# Antibody Fv variants against a Bacillales pullulanase

Target, a Bacillales pullulanase or possibly one domain of it: MLNFTSYTVDQIKDAFGILSGQRYEFMIDVEVEEDDELYTENGLYIRTLYLVDEEKTGILKYELIEKVTNRYIELELEEDELQAVESFCKEHVQDGAVK

Starting Fv: VH: QVQLVQSGAEVKKPGASVKVSCKGSGYIFIDADLHWVRQAPGQRLEWIGEIRPDFGVTYYNQKFKGRVTLTVDISASTAYMELSSLRSEDTAVYYCAREKDGPVLYGAFDVWGQGTLVTVSS VL: DVVMTQSPLSLPVTPGEPASISCRSSQSLSGKRRPNAVNWYLQKPGQSPQLLIYGISNRASGVPDRFSGSGSGTDFTLKISRVEAEDVGVYYCMQTFQFPYTFGQGTKVEIK

Modelled complex:
């Protein structure tokens, strides 16, 4: 079970207006149980590229990153965990919108 | 149509460097990760490394540690692989390949460049 | 590194007959958070590799249904239910369970 503890979100700038849809970079701090394969003493965050488009909204890709070291973790989220990340991004995406 | 188009064949002497380009078209360049793979004559495919073009994150096969550098030019939708201190054993066809998209990442390469022959001879 | 071992290395086939290619990994490719990390490619003569099967059993876009993949743990299989002349080439399995990604030796399929 992922426990989302904090996050940042920033809209990726499309200065020339050439991208379809809006792309957001989420950095989501996560805690997991100590017996989880993802567990690390340094902590864990998920970098997520999130698309908002009239035709499609959702996660384009994600990365699991160990805090402190910033090393990429070569593991995958389970389907229910990925859905939790998507719901979290959907709920918070407006916090990254540039006015 | 999604394409990866690579630079032309190179002939190099031992100790030199080579830089192979890979231009992507038909898709949004930052949305997909790129990989480099080589194939020496009569040999199996060999993974060189990965670059994630959105933030420039790289992972290398340790076999090539210190000799390979992967870079991107996002404005040109082009990736580069530079291999230094060339040896005759580096003679191979070098491919760039695009990783299949989707939230579940299988690490599958769904589009490949045409390949670039690099010949290292005295 | 994970070693992927293919057999056979050469597979002459009669058109219309089935073919089967085995790929064995040096360690189990299973885990709660490491799903389905074996992919298959065909390299036709003079061409770049092309994706056939991803995630053990999923056919890539445009791949005919005569191709199927299966397996778990250390043992993975690509099957061609009825080989056609266009299926000749070298077949490679690849693991993406962990870095470095590694390929099998290749299986050369040819019409006899």
């Amino acid at each position: 079970m992922l426990n989302f503890t904090s996050y940042t979100v920033d809209q990726i700038k499309d200065a020339f207006g050439i991208l379809s849809g809006q792309r957001y970079e989420f950095m989501i701090d996560v805690e997991v149980e100590e017996d989880d394969e993802l567990y690390t003493e340094n902590g864990l965050y998920i970098r997520t590229l999130y698309l908002v488009d009239e035709e499609k909204t959702g996660i384009l890709k994600y990365e699991l990153i160990e805090k402190v070291t910033n090393r990429y973790i070569e593991l995958e989220l389970e389907e229910d965990e990925l859905q939790a990340v998507e719901s979290f991004c959907k709920e918070h995406v407006q916090d990254g919108a540039v006015k | 149509q999604v394409q990866l188009v690579q630079s032309g064949a190179e002939v190099k002497k031992p100790g030199a460097s080579v830089k192979v380009s890979c231009k992507g078209s038909g898709y949004i360049f930052i949305d997909a990760d790129l990989h480099w793979v080589r194939q020496a004559p009569g040999q199996r495919l060999e993974w060189i490394g990965e670059i994630r073009p959105d933030f420039g994150v790289t992972y290398y096969n340790q076999k090539f540690k210190g000799r390979v550098t992967l870079t991107v030019d996002i404005s040109a939708s082009t990736a580069y692989m530079e291999l230094s201190s060339l040896r005759s054993e580096d003679t191979a066809v070098y491919y760039c390949a695009r990783e299949k998209d989707g939230p579940v990442l299988y690490g599958a390469f769904d589009v490949w460049g045409q390949g670039t022959l690099v010949t290292v001879s005295s | 590194d994970v070693v992927m071992t293919q057999s056979p290395l050469s597979l002459p086939v009669t058109p219309g007959e089935p073919a089967s290619i085995s790929c064995r990994s040096s360690q189990s490719l299973s885990g709660k958070r490491r799903p389905n990390a074996v992919n298959w490619y065909l390299q036709k003569p003079g061409q770049s590799p092309q994706l056939l099967i991803y995630g053990i059993s999923n056919r890539a876009s445009g791949v005919p249904d005569r191709f199927s993949g299966s397996g778990s743990g250390t043992d993975f299989t690509l099957k061609i239910s009825r080989v056609e002349a266009e299926d000749v080439g070298v077949y490679y399995c690849m693991q993406t369970f962990q870095f470095p990604y590694t390929f099998g030796q290749g299986t050369k399929v040819e019409i006899k």

The site spans several target strands and the surrounding loops. The heavy chain meets the target's basic R23, R47 and K61, along with E63, Y72 and the hydrophobic L19 and L82. The light chain faces an acidic patch, where target D36, E37, E74, E76, E78 and E81 lie among L38 and L75.

All structures and binding outcomes here come from computational prediction, and none has been measured. Numbering is sequential along each chain. Each trial mutates the parent, meaning the best design so far.

## Trial 1: heavy-chain P to V at position 103, light-chain R to V at position 33

Heavy-chain P103 rests against target L82. Light-chain R33 forms salt bridges with target D36 and E81, lies against L38 and L75, and hydrogen-bonds to the E76 backbone. The variant is predicted to bind more weakly and is dropped. Its placement is uncertain. Valine's lack of charge and reach at position 33 may be responsible, but neither mutation is isolated.

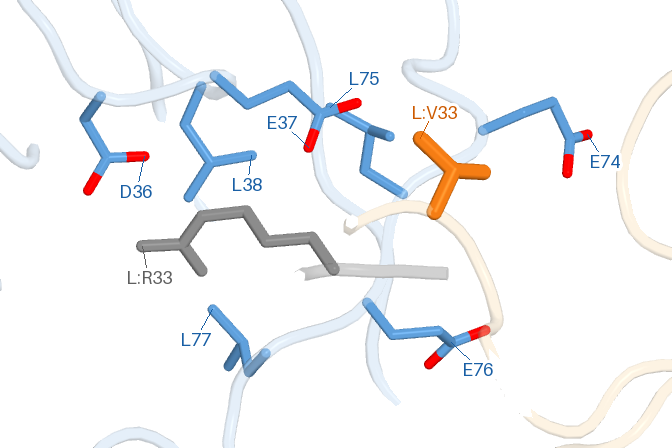
Light-chain R to V at position 33, overlaid on the parent's pose near target D36, L38 and E76, with the old side chain gray, the new orange and target residues blue. Throughout, dashed lines are the polar contacts of just the one model drawn; a bond that most other predictions lack is treated as absent in the text.

## Trial 2: heavy-chain D to G at position 31, Y to E at position 59

Heavy-chain D31 pairs with target R23, while heavy-chain Y59 grazes target Y72. Predicted binding weakens, so the parent stays. No reliable pose emerges. Losing the salt bridge could hurt, as could adding a carboxylate near the target's acidic residues.

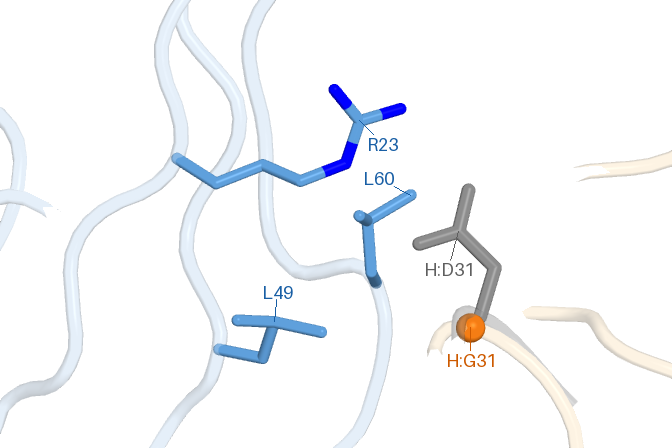
Heavy-chain D to G at position 31, overlaid on the parent's pose near target R23, L49 and L60.

## Trial 3: heavy-chain L to K at position 105

The leucine only brushes target Y62 and E76. With lysine, the design is predicted to bind more tightly and becomes the parent. Heavy-chain K105 makes just light contact with target E76, so the gain probably reflects longer-range attraction to the acidic patch.

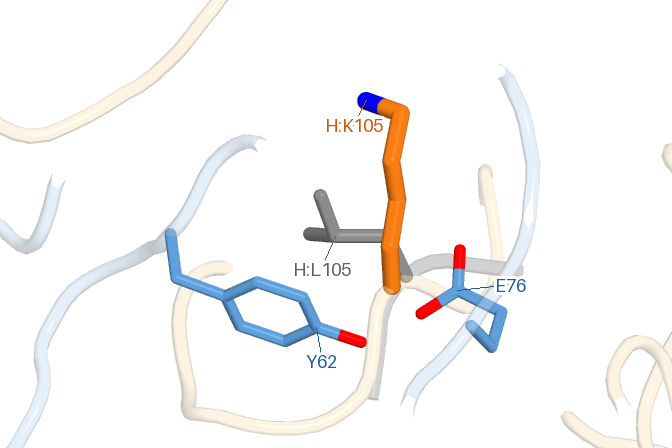
Heavy-chain L to K at position 105, beside target Y62 and E76.

## Trial 4: light-chain R to Y at position 33

The arginine links target D36 and E81 while contacting L38, L75 and the E76 backbone. The tyrosine variant is predicted to bind far more weakly and is set aside. It cannot be placed with confidence. A neutral ring presumably cannot replace the salt bridges.

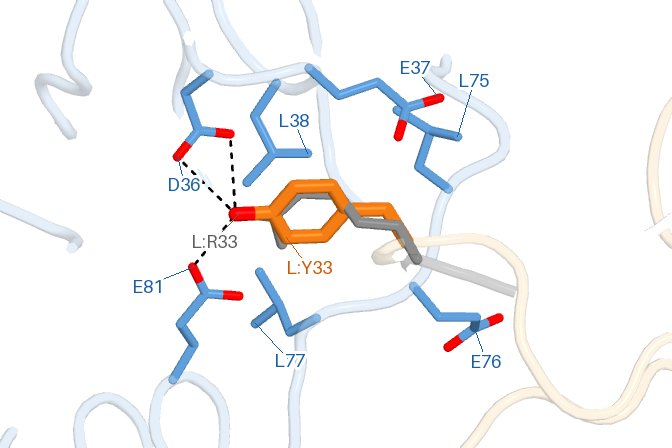
Light-chain R to Y at position 33, among target D36, L75, E76 and E81.

## Trial 5: heavy-chain P to I at position 103

In the current parent, the proline sits against target I59 and L82. Predicted binding is about the same, and proline stays. Isoleucine keeps those contacts and adds target Y62, while heavy-chain I28 reaches target S20. Extra contacts evidently need not improve a design.

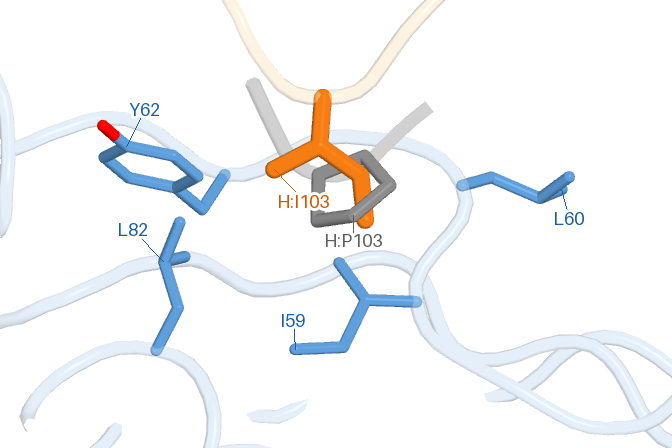
Heavy-chain P to I at position 103, near target I59, Y62 and L82.

## Trial 6: heavy-chain I to V at position 30, V to G at position 104

Heavy-chain I30 leans on target L19, and heavy-chain V104 skims target L82. Together the mutations weaken predicted binding, and neither is kept. The pose is unresolved. Both remove hydrophobic surface, and glycine may loosen CDR-H3, so either could be responsible.

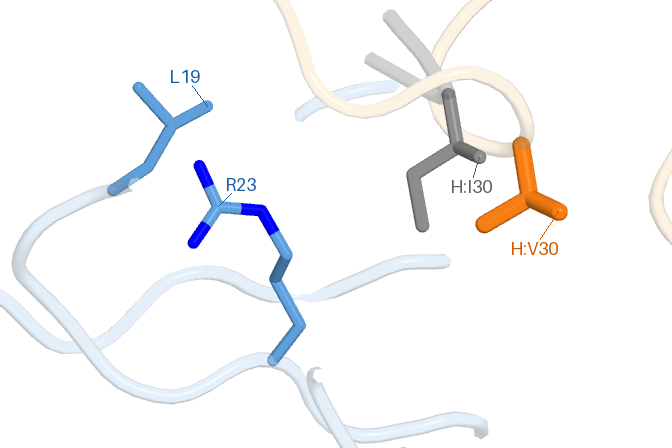
Heavy-chain I to V at position 30, beside target L19 and R23.

## Trial 7: heavy-chain I to E at position 28, P to Y at position 103

Heavy-chain I28 contacts target L19 and R23, and heavy-chain P103 contacts target I59 and L82. This variant is predicted to bind more weakly and is discarded. The glutamate retains only L19, the tyrosine keeps the proline's partners, and light-chain K32 loses its salt bridge to target E78. That loss, or a charge beside hydrophobic L19, may explain the decline.

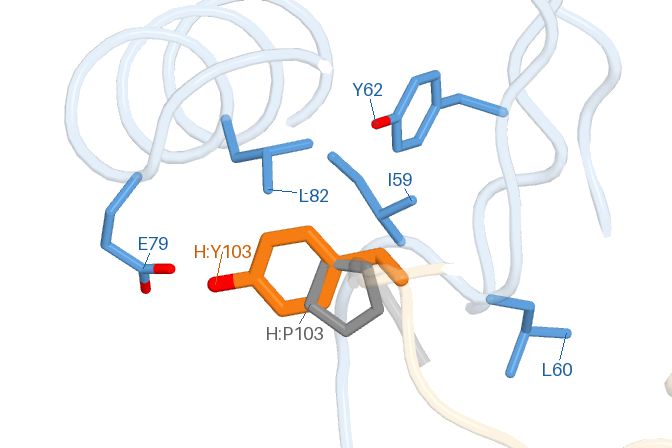
Heavy-chain P to Y at position 103, near target I59, Y62 and L82.

## Trial 8: heavy-chain Y to N at position 59, light-chain R to K at position 33

Heavy-chain Y59 now lies against target Y72 and hydrogen-bonds to E74, while light-chain R33 bridges target D36 and E81. Predicted binding falls sharply, leaving the parent in place. There is no dependable pose. Lysine keeps the charge but lacks arginine's broad hydrogen-bonding group, which may matter, although losing the tyrosine could also account for the result.

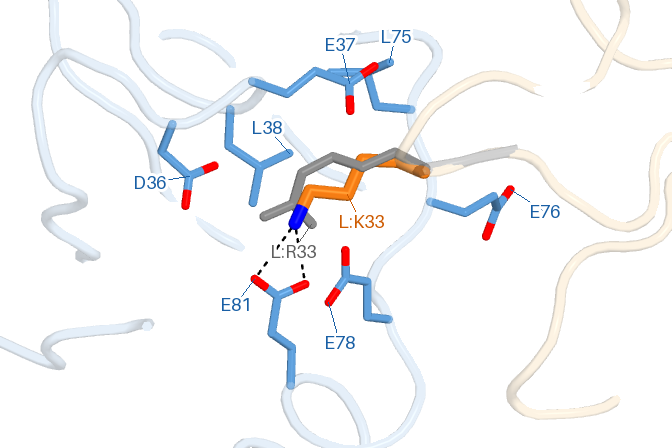
Light-chain R to K at position 33, among target D36, E76 and E81.

## Trial 9: heavy-chain D to W at position 33, light-chain R to M at position 34

Heavy-chain D33 forms a salt bridge with target K61, and light-chain R34 rests on target L75. The variant is predicted to bind far more weakly and goes no further. Its position on the target is unclear. Tryptophan may crowd K61 while removing its partner, and methionine removes a positive charge near the acidic patch.

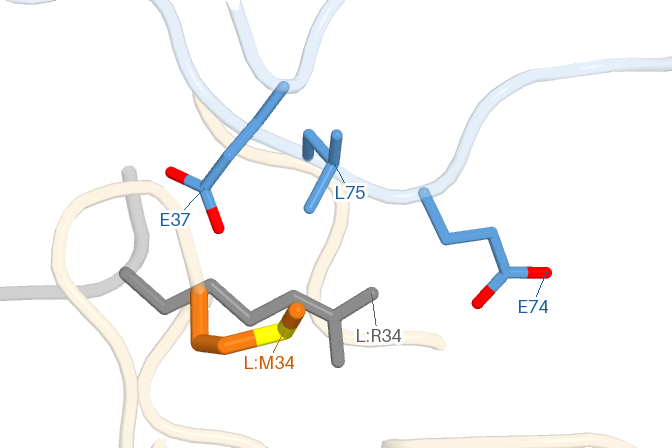
Light-chain R to M at position 34, near target E37, E74 and L75.

## Trial 10: heavy-chain K to D at position 105

The lysine lightly touches target E76. Reversing its charge gives weaker predicted binding, so lysine remains. The aspartate lies against E76, bringing like charges together. With trial 3, this suggests that charge matters more here than close contact.

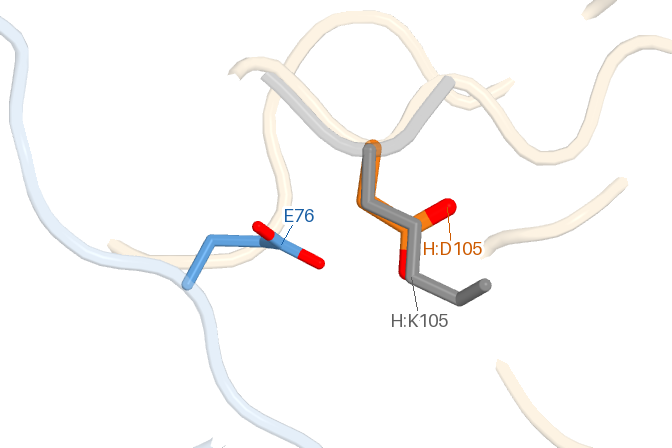
Heavy-chain K to D at position 105, beside target E76.

## Trial 11: heavy-chain P to L at position 103

The proline touches target I59 and L82. Leucine leaves predicted binding essentially unchanged and is not adopted. It contacts only I59, and heavy-chain I28 loses target L19. Like isoleucine, it suggests that this position tolerates other aliphatic side chains.

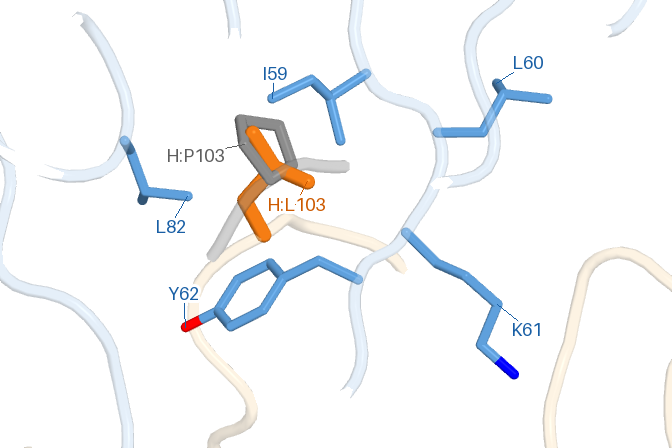
Heavy-chain P to L at position 103, near target I59, Y62 and L82.

## Trial 12: light-chain R to W at position 33

The arginine combines salt bridges to target D36 and E81 with packing against L38 and L75. Far weaker binding is predicted with tryptophan, and the parent stands. No trustworthy pose results. As with tyrosine, aromatic bulk seems a poor substitute for a long, positive side chain.

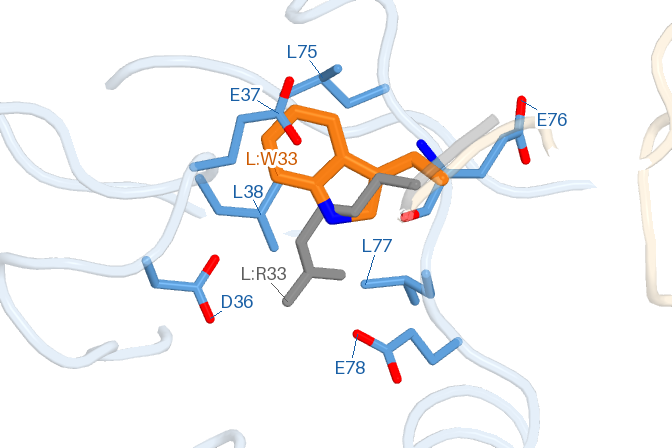
Light-chain R to W at position 33, overlaid on the parent's pose near target D36, L38 and L75.

## Trial 13: light-chain R to K at position 34, Q to K at position 98

Light-chain R34 lies against target L75, while light-chain Q98 has no consistent target contact. This design is predicted to bind far more tightly and becomes the parent. The new K34 contacts target E74 and L75 and hydrogen-bonds to the E74 backbone, while the new K98 grazes E74. Heavy-chain I28, I30 and D54 gain target S20, R23 and L49 respectively, and heavy-chain V57 loses target Y72. The hydrogen bond and added positive charge may both contribute.

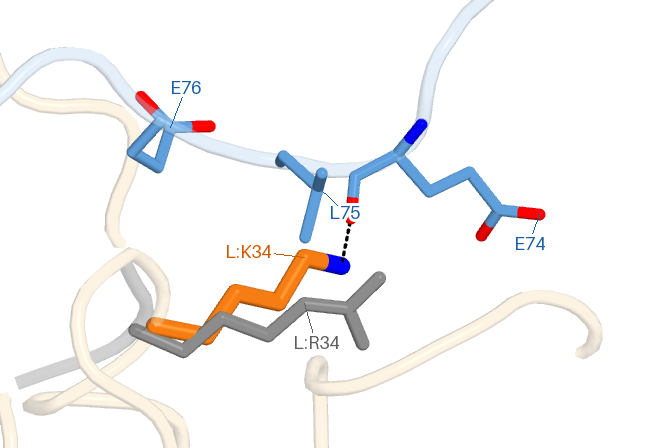
Light-chain R to K at position 34, beside target E74, L75 and E76.

## Trial 14: light-chain F to N at position 99

The phenylalanine sits against target Y72 and E74, and its backbone hydrogen-bonds to E74. Asparagine weakens predicted binding and is rejected. Only a faint E74 contact survives, and heavy-chain D54 and F55 lose target L49. The ring probably helps seat CDR-L3.

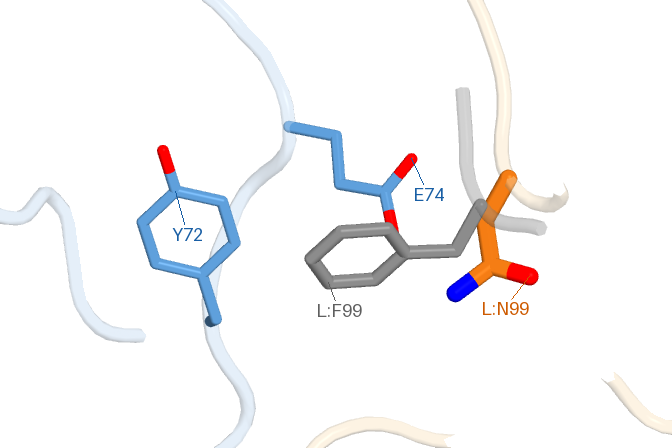
Light-chain F to N at position 99, beside target Y72 and E74.

## Trial 15: light-chain K to Y at position 98

The lysine makes only glancing contact with target E74. With tyrosine, the Fv is predicted to bind far more weakly, so lysine stays. Tyrosine finds no steady partner. Heavy-chain I30 loses target L19 and R23, and heavy-chain D54 loses target L49, although heavy-chain V57 regains target Y72 and heavy-chain G102 gains a backbone hydrogen bond to target L60. Lysine's charge likely contributes more than its slight contact suggests.

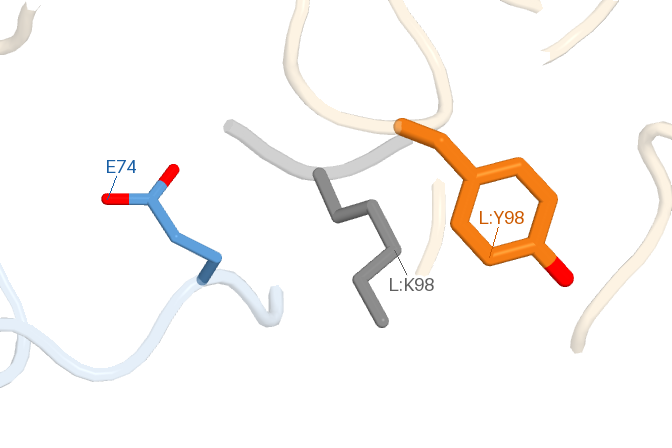
Light-chain K to Y at position 98, near target E74.

## Trial 16: light-chain F to A at position 97, K to L at position 98

Both original residues brush target E74. Predicted binding is much weaker, and the parent is retained. Both replacements still brush E74, and heavy-chain G102 gains a backbone hydrogen bond to target L60, so the contacts do not explain the drop. Loss of charge would fit trial 15, though the alanine may contribute.

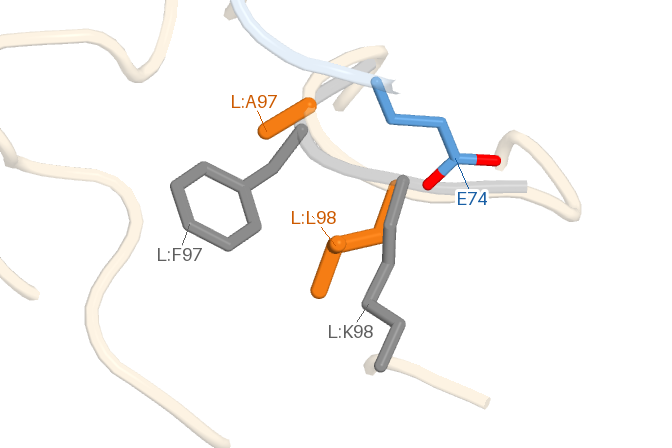
Light-chain F to A at position 97 and K to L at position 98, near target E74.

## Trial 17: heavy-chain I to T at position 30, P to V at position 53

Heavy-chain I30 now nestles against target I12, L19 and R23, while heavy-chain P53 grazes target K61. The variant is predicted to bind more weakly and is not kept. Neither replacement holds a target contact. Among other shifts, heavy-chain D54 loses packing with target L49 and K61, pairs with R47 and approaches the like-charged E63. Lost hydrophobic contact or a reshaped CDR-H2 could be the cause.

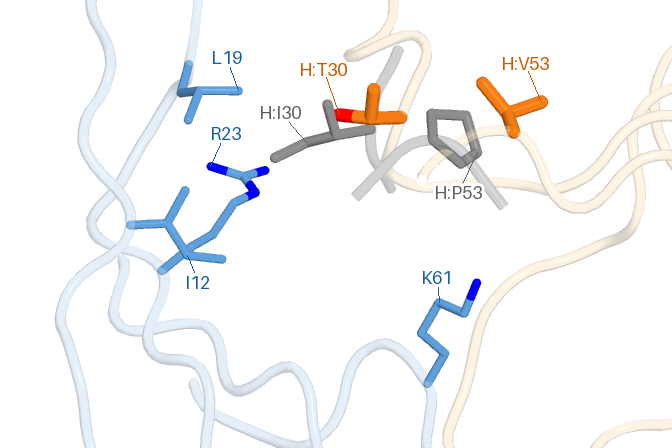
Heavy-chain I to T at position 30 and P to V at position 53, near target I12, L19, R23 and K61.

## Trial 18: heavy-chain D to G at position 54, light-chain G to T at position 31

Heavy-chain D54 touches target L49 and forms a salt bridge with K61, while light-chain G31 has no stable target contact. Tighter binding is predicted, and both mutations are carried forward. The glycine skims target I12 and K61, and the threonine makes no steady contact. Heavy-chain D33 and F55 now press against target K61, and F55 gains target Y62 while losing E25. Glycine may let its neighbours settle closer, but its effect cannot be separated from the threonine's.

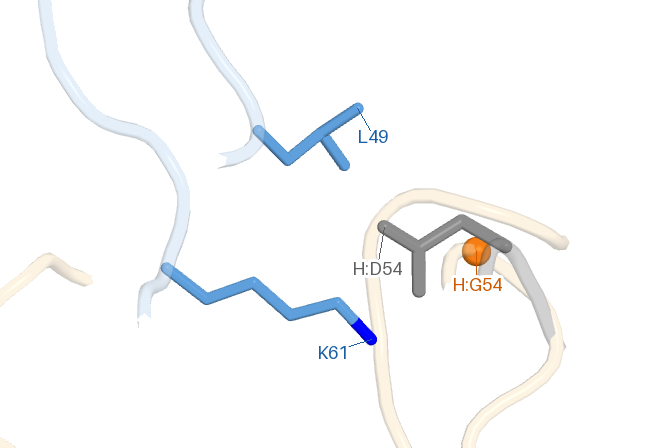
Heavy-chain D to G at position 54, beside target L49 and K61.

## The final design

Best design overall, from trial 18: VH: QVQLVQSGAEVKKPGASVKVSCKGSGYIFIDADLHWVRQAPGQRLEWIGEIRPGFGVTYYNQKFKGRVTLTVDISASTAYMELSSLRSEDTAVYYCAREKDGPVKYGAFDVWGQGTLVTVSS VL: DVVMTQSPLSLPVTPGEPASISCRSSQSLSTKRKPNAVNWYLQKPGQSPQLLIYGISNRASGVPDRFSGSGSGTDFTLKISRVEAEDVGVYYCMQTFKFPYTFGQGTKVEIK

It is predicted to bind far more tightly than the start, with a confidently modelled interface. The heavy chain carries D to G at position 54 and L to K at position 105. The light chain carries G to T at position 31, R to K at position 34 and Q to K at position 98.

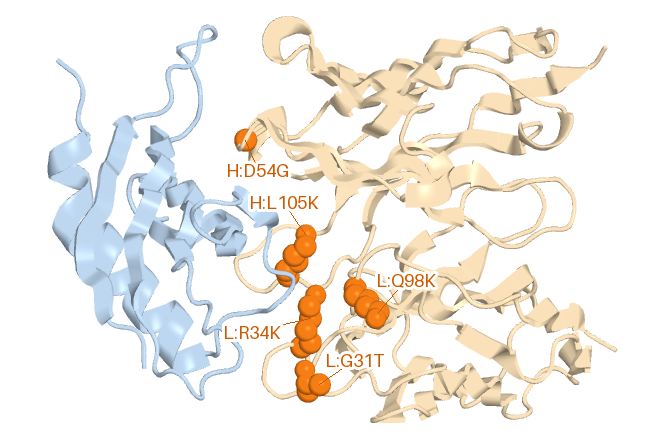
The final complex, with the target pale blue, the Fv pale orange and side chains that differ from the start as orange spheres.

## What this target wants from a binder

The predictions favor positive side chains facing the acidic patch. Light-chain R33 appears to be the anchor, pairing with target D36 and E81, and every variant that replaces it fares worse. Lysine is favored at light-chain position 98, near target E74, and at heavy-chain position 105, near target E76. Light-chain K34 also fits, though it is never tested alone.

Across the site, the modelled interface pairs heavy-chain D31 and D33 with target R23 and K61, while the acid at heavy-chain position 54 appears dispensable. Aromatic rings supply packing: light-chain F99 and heavy-chain Y59 against target Y72, and heavy-chain F55 across the target strands bearing L49 and K61. Of these rings, only F99 is tested alone. Hydrophobic heavy-chain I28 and I30 seem worth keeping near target L19 and R23, and heavy-chain position 103 accepts proline, isoleucine or leucine.

The predictions argue against aromatic residues at light-chain position 33, an acid at heavy-chain position 105, a neutral replacement for light-chain K98 and a small polar replacement for light-chain F99.